The target is an XRE family transcriptional regulator from Streptomyces.

Target sequence: MRPKYPKHRLVSPDLLKLLMKRTGTGREVSVRDLADIVGVPHQTIGHLTAGTRIDVDGGLAHRIAAAIGVDDAILWIPVQRAGLMLLGAAADDRTTADPQATVA

Starting binder: QKEASESASEKEREERLKDLRKIFLILLKHAKENGKSKEDAFKKIEQLRNNFGEDNFEKVVKEFQ

Predicted starting complex, target first:
């Protein structure tokens, strides 16, 4: 099974905001517009533009880049390997920690 | 008549140049941080040429060469 680690890391929140303004299609997209296009709450996009969240799963990373009309590699670092290399112990183990809610 | 339209268009042109410069700077920094040459960043930016206009794009490219 695959770990739940973030698959892609945002290059820069400033870059994201610039490309939302000057998209690959040439039309400005707002936080709300982008969120609607990619199918997430607008808070998700807001946190990315604010820099309070920088890691997303690769599917969302791709949908954001596609909505803006740019190549994934301009906005995202594929951290599947970089994240593992950087943290080494980036804990494939975290997926089994707590979902065990045995209330009975 | 046309002068008013050209003034508004020129203002928008300058704003696009400022934004393109910022994008270039971020991509160049990113390329350097990832051990890539400057030419790798220029190749990535080349894909944006049509969106920013050829004149704007060439002006900015000259500034970063």
């Amino acid at each position: 099974m695959r770990p739940k680690y973030p698959k892609h890391r945002l290059v820069s929140p400033d870059l994201l905001k610039l490309l939302m303004k000057r998209t690959g299609t040439g039309r400005e997209v707002s936080v709300r517009d982008l969120a609607d296009i990619v199918g997430v709450p607008h808070q998700t996009i807001g946190h990315l533009t604010a820099g309070t969240r920088i890691d997303v799963d690769g599917g969302l990373a791709h949908r954001i880049a596609a909505a803006i009309g740019v190549d994934d590699a301009i906005l995202w670092i594929p951290v599947q390997r970089a994240g593992l290399m950087l943290l080494g112990a980036a804990a494939d183990d975290r997926t089994t920690a707590d979902p065990q809610a045995t209330v009975a | 008549q046309k002068e008013a339209s050209e003034s508004a268009s020129e203002k928008e042109r300058e704003e696009r140049l400022k934004d393109l410069r910022k994008i270039f700077l971020i991509l160049l920094k990113h390329a350097k941080e990832n051990g890539k040459s400057k030419e790798d960043a220029f190749k990535k930016i080349e894909q944006l040429r049509n969106n920013f206009g050829e004149d704007n794009f060439e002006k900015v490219v000259k500034e970063f060469q």

Every structure here, and every gain, loss or tie, is a computational estimate rather than a measurement.

## Variant 1

With Glu6→Gly, Arg16→Leu and Lys32→Arg, the binder ranks higher than the start and becomes the current lead. Only position 16, on helix 1, touches the target. Arginine there lies against the target's Arg22, putting like charges together, while leucine keeps the packing without the repulsion. That is the likeliest benefit, though the three edits are not separated.

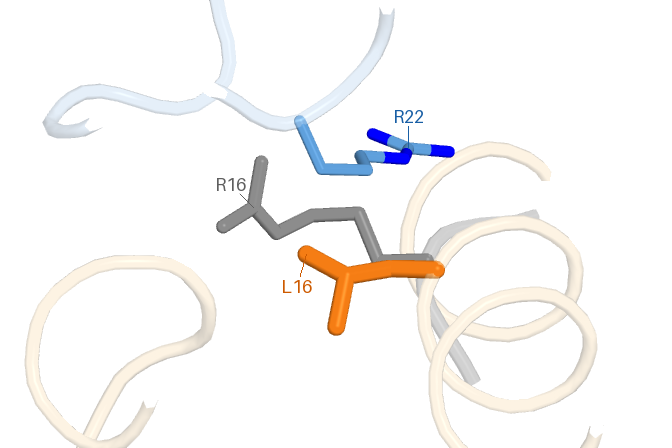
Arg16→Leu beside target Arg22, with the old side chain gray, the new one orange and the target blue. Here and below, any dashes link polar atoms that lie close in one sampled model; the description keeps to bonds found in a majority of the models.

## Variant 2

Lys2→Pro, Leu16→Arg and Leu27→Tyr come out behind in the prediction and are dropped. The repulsion with target Arg22 returns, a plausible cost. Tyr27, on helix 1, trades packing on target Leu15 for a hydrogen bond to the Ala73 backbone, and binder Leu48 loses target Ile74. Position 2 makes no lasting contact.

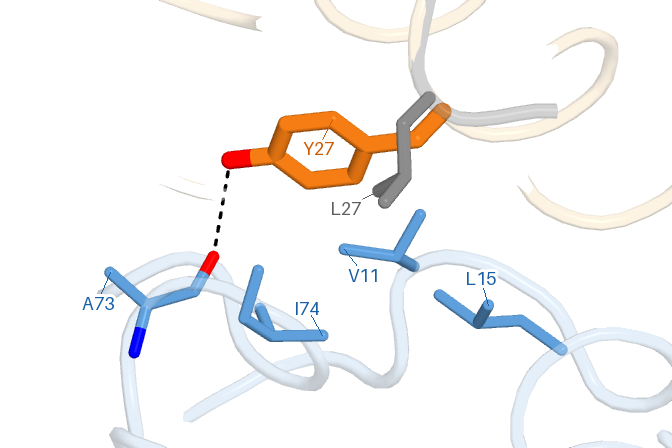
Leu27→Tyr among target Val11, Leu15, Ala73 and Ile74.

## Variant 3

Leu16→Tyr, Lys44→Tyr and Asn51→Ser rank far lower, so the lead stands. Both tyrosines keep their predecessors' packing partners. On helix 2, however, Asn51 donates a hydrogen bond to the target's Arg22 backbone, which the shorter serine does not make here. Binder Gln47 also loses its hold on target Val70, Asp71 and Ile74, suggesting that helix 2 is less well seated.

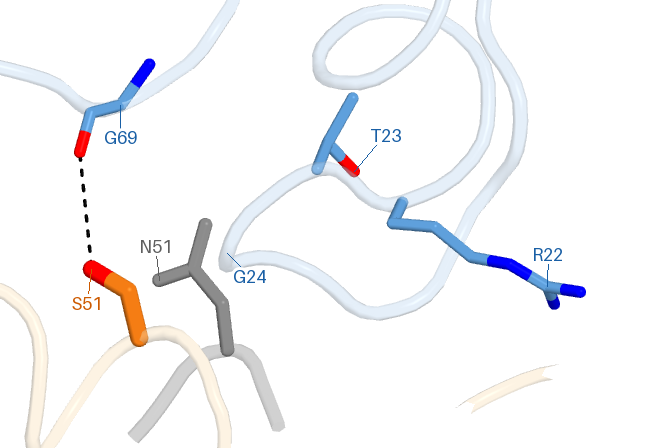
Asn51→Ser near target Arg22, Thr23, Gly24 and Gly69.

## Variant 4

Predicted affinity decreases sharply with Lys22→Tyr, Ile23→Val and Gln47→Tyr, and none is kept. In the lead, the first two positions cover target Leu18, Ile23 also reaches Leu15, and Gln47 hydrogen bonds to the Asp71 backbone. The variant cannot be placed reliably on the target, so there are no new contacts to explain the drop.

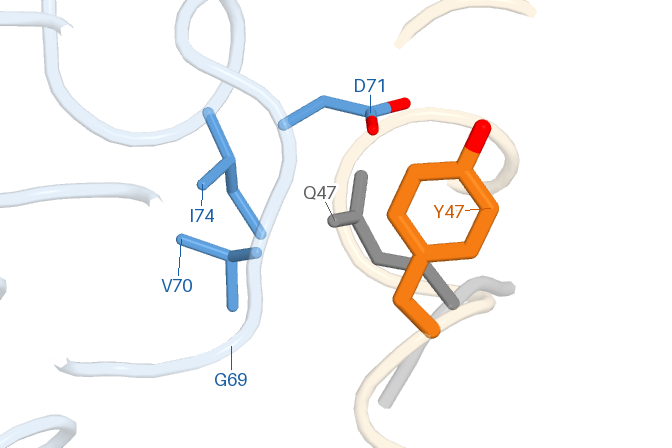
Gln47→Tyr, overlaid on the earlier pose, near target Val70, Asp71 and Ile74.

## Variant 5

The combination of Glu12→Asp, Asp19→Pro and Lys22→Pro is far inferior by the score and is discarded. Position 12 stays clear of the target. Both prolines touch target Leu18, but the salt bridges from binder Asp19 to target Lys21 and Arg22 are gone. Proline also lacks the amide hydrogen that a helix relies on, so two of them probably strain helix 1.

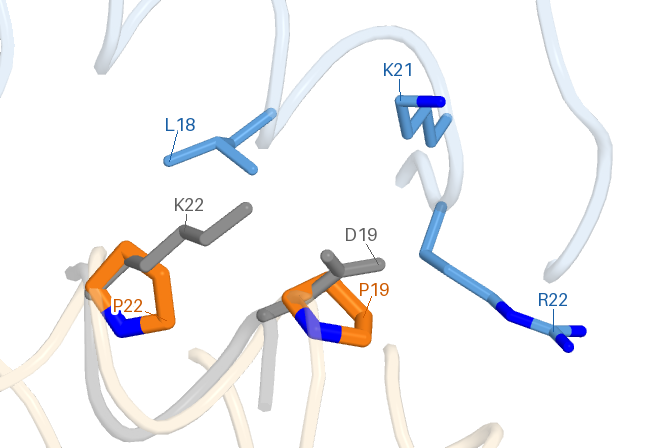
Asp19→Pro and Lys22→Pro facing target Leu18, Lys21 and Arg22.

## Variant 6

Ile26→Leu, Leu27→Met and Lys44→Gln rank lower, leaving the lead unchanged. The hydrophobic swaps preserve their target partners, Asp14 and Leu15 for position 26 and Leu15 and Ile74 for position 27. The visible loss is on helix 2, where Lys44 rests on target Ala73 and Ile74 but the shorter glutamine only grazes them. Binder Gln47 also slips off target Val70.

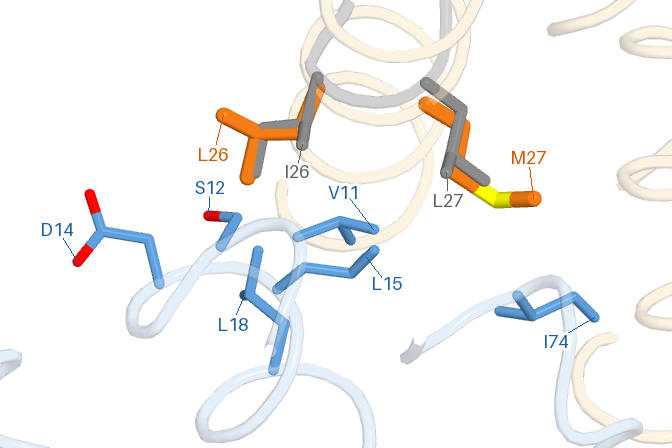
Ile26→Leu and Leu27→Met near target Asp14, Leu15 and Ile74.

## Variant 7

Predicted affinity increases with Leu27→Tyr, Asp40→Ala and Phe57→Val, and all three enter the lead. Tyr27 now keeps both of leucine's target partners, Leu15 and Ile74, and adds a hydrogen bond to the Ile74 backbone. Binder Lys44 switches from packing on target Ala73 to bonding with its backbone. Tyrosine seems to suit a greasy patch edged by free carbonyls, which makes it a less likely culprit in variant 2. Positions 40 and 57 make no lasting contact but could help indirectly.

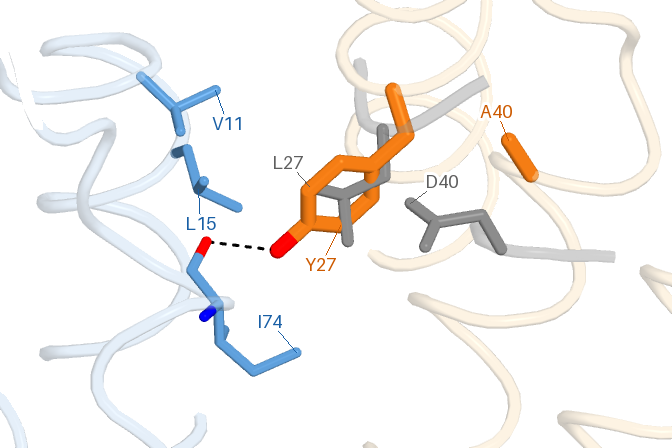
Leu27→Tyr and Asp40→Ala, with target Val11, Leu15 and Ile74.

## Variant 8

Asp19→Gly, Ile23→Leu and Lys44→Arg fall far behind in the prediction and are set aside. Glycine gives up the salt bridges to target Lys21 and Arg22. Where Ile23 spans target Leu15, Leu18 and Leu19, leucine reaches only Leu15, and Arg44 packs without lysine's backbone bond. The binder shifts, and new salt bridges to target Arg22 and Asp14 apparently do not compensate.

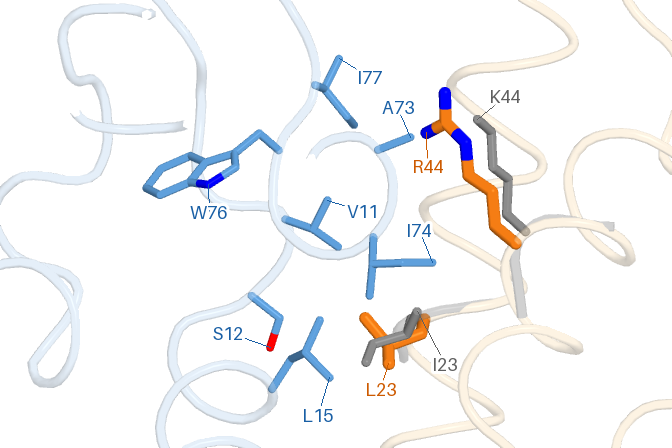
Ile23→Leu and Lys44→Arg near target Leu15, Ala73 and Ile74, with the old binder overlaid on the new pose.

## Variant 9

The variant carrying Leu16→Glu, Ile23→Ser and Asn51→Trp ranks much lower and is not kept. Tryptophan retains the bond to the target's Arg22 backbone and spreads from Leu19 and Gly24 to Val70. But small, polar Ser23 all but abandons the target's leucines, which may outweigh that. The pose moves, and Glu16 ends up on target Leu18 with no salt bridge to Arg22.

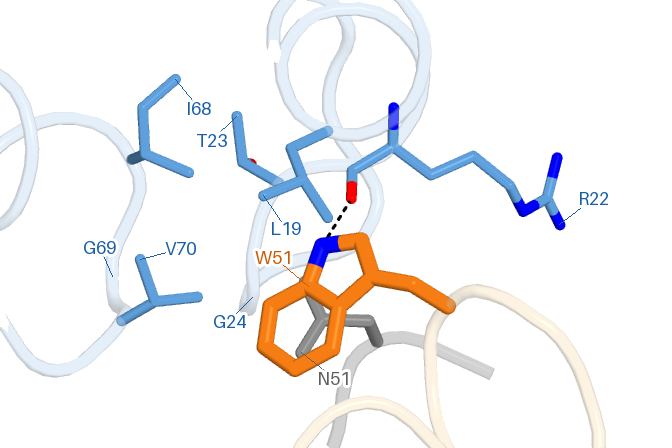
Asn51→Trp among target Leu19, Arg22, Thr23, Gly24 and Val70.

## Variant 10

Ile23→Ala, Leu48→Ala and Asn50→Leu bring a large decrease in predicted affinity, and the lead holds. Ala23 only brushes target Leu15 and Leu18, while Ala48 loses Leu19 and Ile74 altogether. Position 50 remains peripheral. Binder Asn51 and Phe52 pick up target Leu19, but this seems a poor substitute for two large side chains in the hydrophobic center.

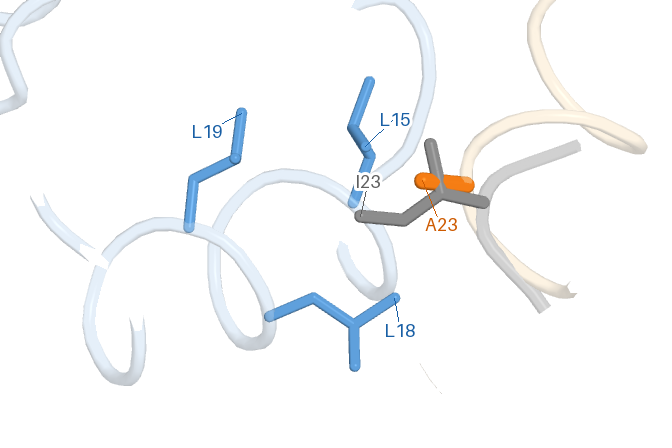
Ile23→Ala opposite target Leu15, Leu18 and Leu19.

## Variant 11

Leu16→Ala, His30→Ser and Glu46→Arg are inferior by the score and go no further. Two helix 1 contacts thin out: Ala16 scarcely reaches target Arg22, and serine cannot cover target Ile77 as the histidine ring does. Position 46 is off the interface, so lost packing is the simplest reading.

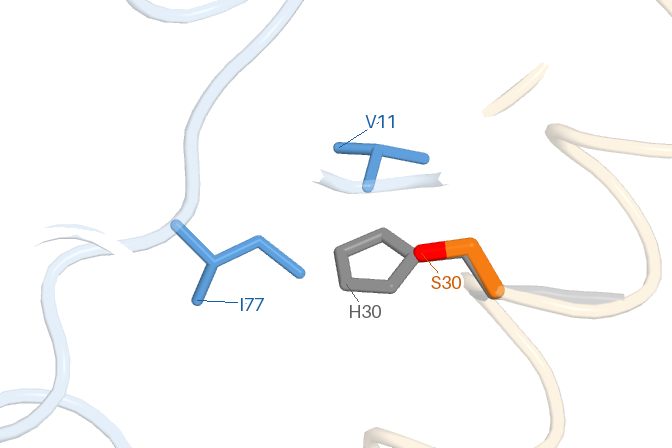
His30→Ser near target Val11 and Ile77, with the old binder overlaid on the new pose.

## Variant 12

With Leu16→Gln, Tyr27→Arg and Asn51→Tyr, the design ranks far lower and is dropped. The edits replace both residues that bond to the target backbone at Ile74 and Arg22, and put a charge where Tyr27 covers Leu15. No dependable pose emerges, so which change matters most remains unknown.

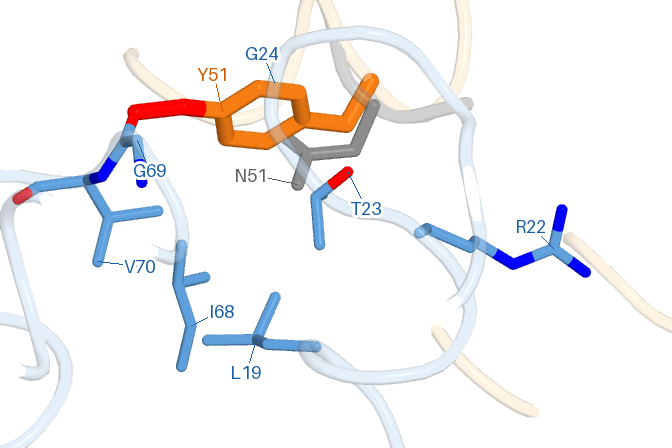
Asn51→Tyr near target Leu19, Arg22, Thr23 and Val70.

## Variant 13

Leu16→Lys, Asp19→Ser and Asn51→Met come out behind in the prediction, so the lead stays. Lys16 still lies against target Arg22, but Ser19 forms neither of aspartate's salt bridges, leaving the binder less complementary to this basic patch. Met51 packs on target Thr23, Gly24 and Val70 at the expense of the backbone hydrogen bond.

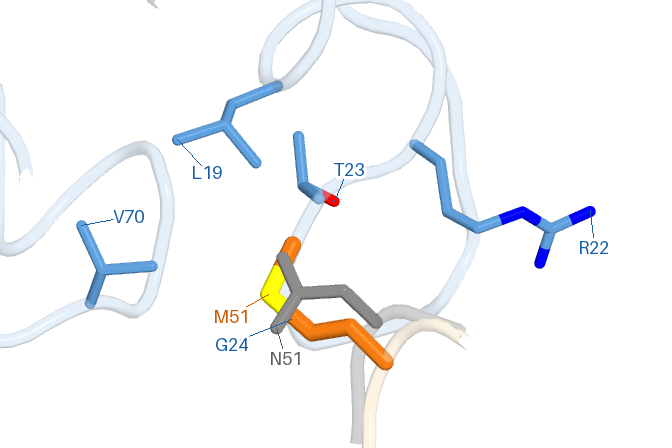
Asn51→Met beside target Arg22, Thr23, Gly24 and Val70.

## Variant 14

Asp19→Asn, Ile23→Pro and Asn51→Ser are much inferior by the score, and none carries forward. Serine does bond to the target's Arg22 backbone this time. Neutral Asn19, however, loses the salt bridges, and Pro23 keeps only Leu15 of the three target leucines, perhaps also bending helix 1. The binder slides, pulling its Ile26 off target Asp14 and Leu15.

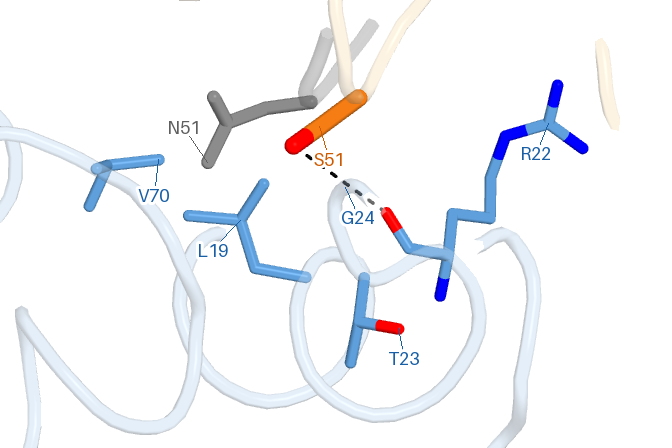
Asn51→Ser near target Arg22, Thr23 and Gly24, with the old binder overlaid on the new pose.

## Variant 15

Lys43→Arg, Asn50→Lys and Val61→Ile come out ahead in the prediction and make the new lead. The contacts do not explain why. Positions 43 and 61, on helices 2 and 3, stay away from the target, and Lys50 merely skims its Gly24 and Gly69. An effect on the binder's own fold is possible.

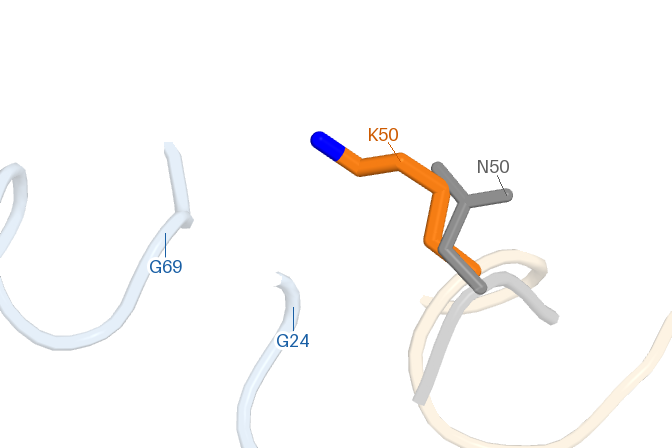
Asn50→Lys near target Gly24 and Gly69.

## Variant 16

Ser5→Ala, Lys18→Arg and Phe24→Met leave predicted affinity essentially unchanged and are not adopted. None of these binder positions holds a contact before or after. Binder Lys44 adds packing on target Ile74, with no evident benefit.

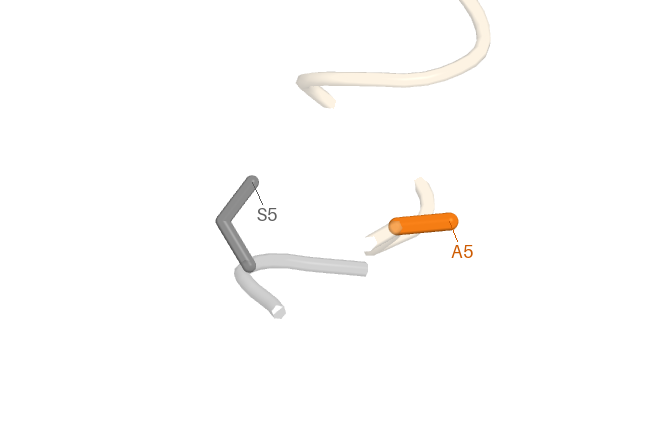
Ser5→Ala, with the old binder overlaid on the new pose and no target residue close enough to draw.

## Variant 17

Glu14→Arg, Leu16→Ala and Asn51→Gln rank about level with the current lead, which is retained. Arg14 makes no lasting contact, and Ala16 does pack on target Arg22 here, so leucine may not be essential. The longer Gln51 bonds to the target's Gly69 backbone instead of Arg22's. Binder Phe52 gains target Leu19 while Leu48 loses Ile74, and the exchanges seem to cancel.

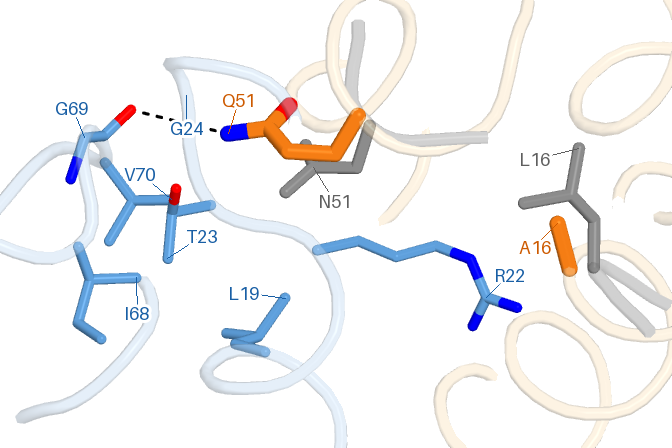
Asn51→Gln and Leu16→Ala, with target Leu19, Arg22, Thr23, Gly24 and Gly69.

## What the target asks of a binder

The best design is variant 15, which also carries the edits of variants 1 and 7. It ranks far higher than the start, and its interface is predicted with confidence.

Final binder: QKEASGSASEKEREELLKDLRKIFLIYLKHARENGKSKEAAFRKIEQLRKNFGEDNVEKVIKEFQ

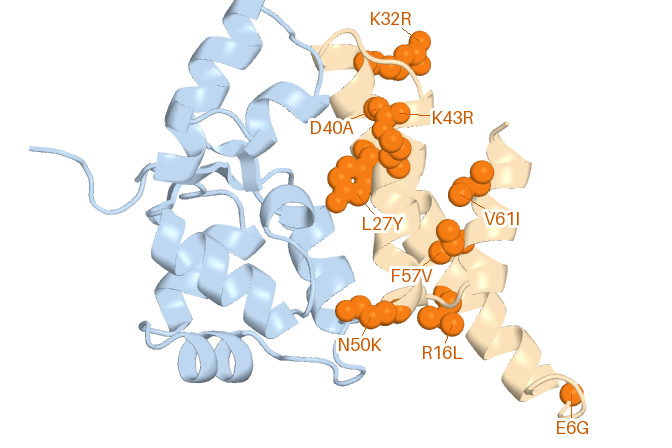
The final complex, with the target pale blue, the binder pale orange and the side chains changed from the start as orange spheres.

Because edits always came in threes, individual roles are inferred. The predictions favor a full hydrophobic center over target Leu15, Leu18, Leu19 and Ile74, supplied by binder Ile23, Ile26, Tyr27 and Leu48. Binder Lys22 and His30 extend that cover along target Leu18 and Ile77, and Gln47 rests on Ile74. Every variant that replaces Ile23 ranks far lower.

At the target's basic Lys21 and Arg22, they favor an acid at binder position 19, flanked by uncharged packing from Leu16 and Phe52. Around the rim, they favor hydrogen bond donors that reach the target backbone: Tyr27 to Ile74, Lys44 to Ala73, and an amide at position 51, either asparagine to Arg22 or glutamine to Gly69.

They disfavor shrinking the central side chains, removing the charge of binder Asp19, placing a positive residue at position 16, and putting proline into helix 1. Extra bulk at position 51 rescues none of the variants that weaken these features.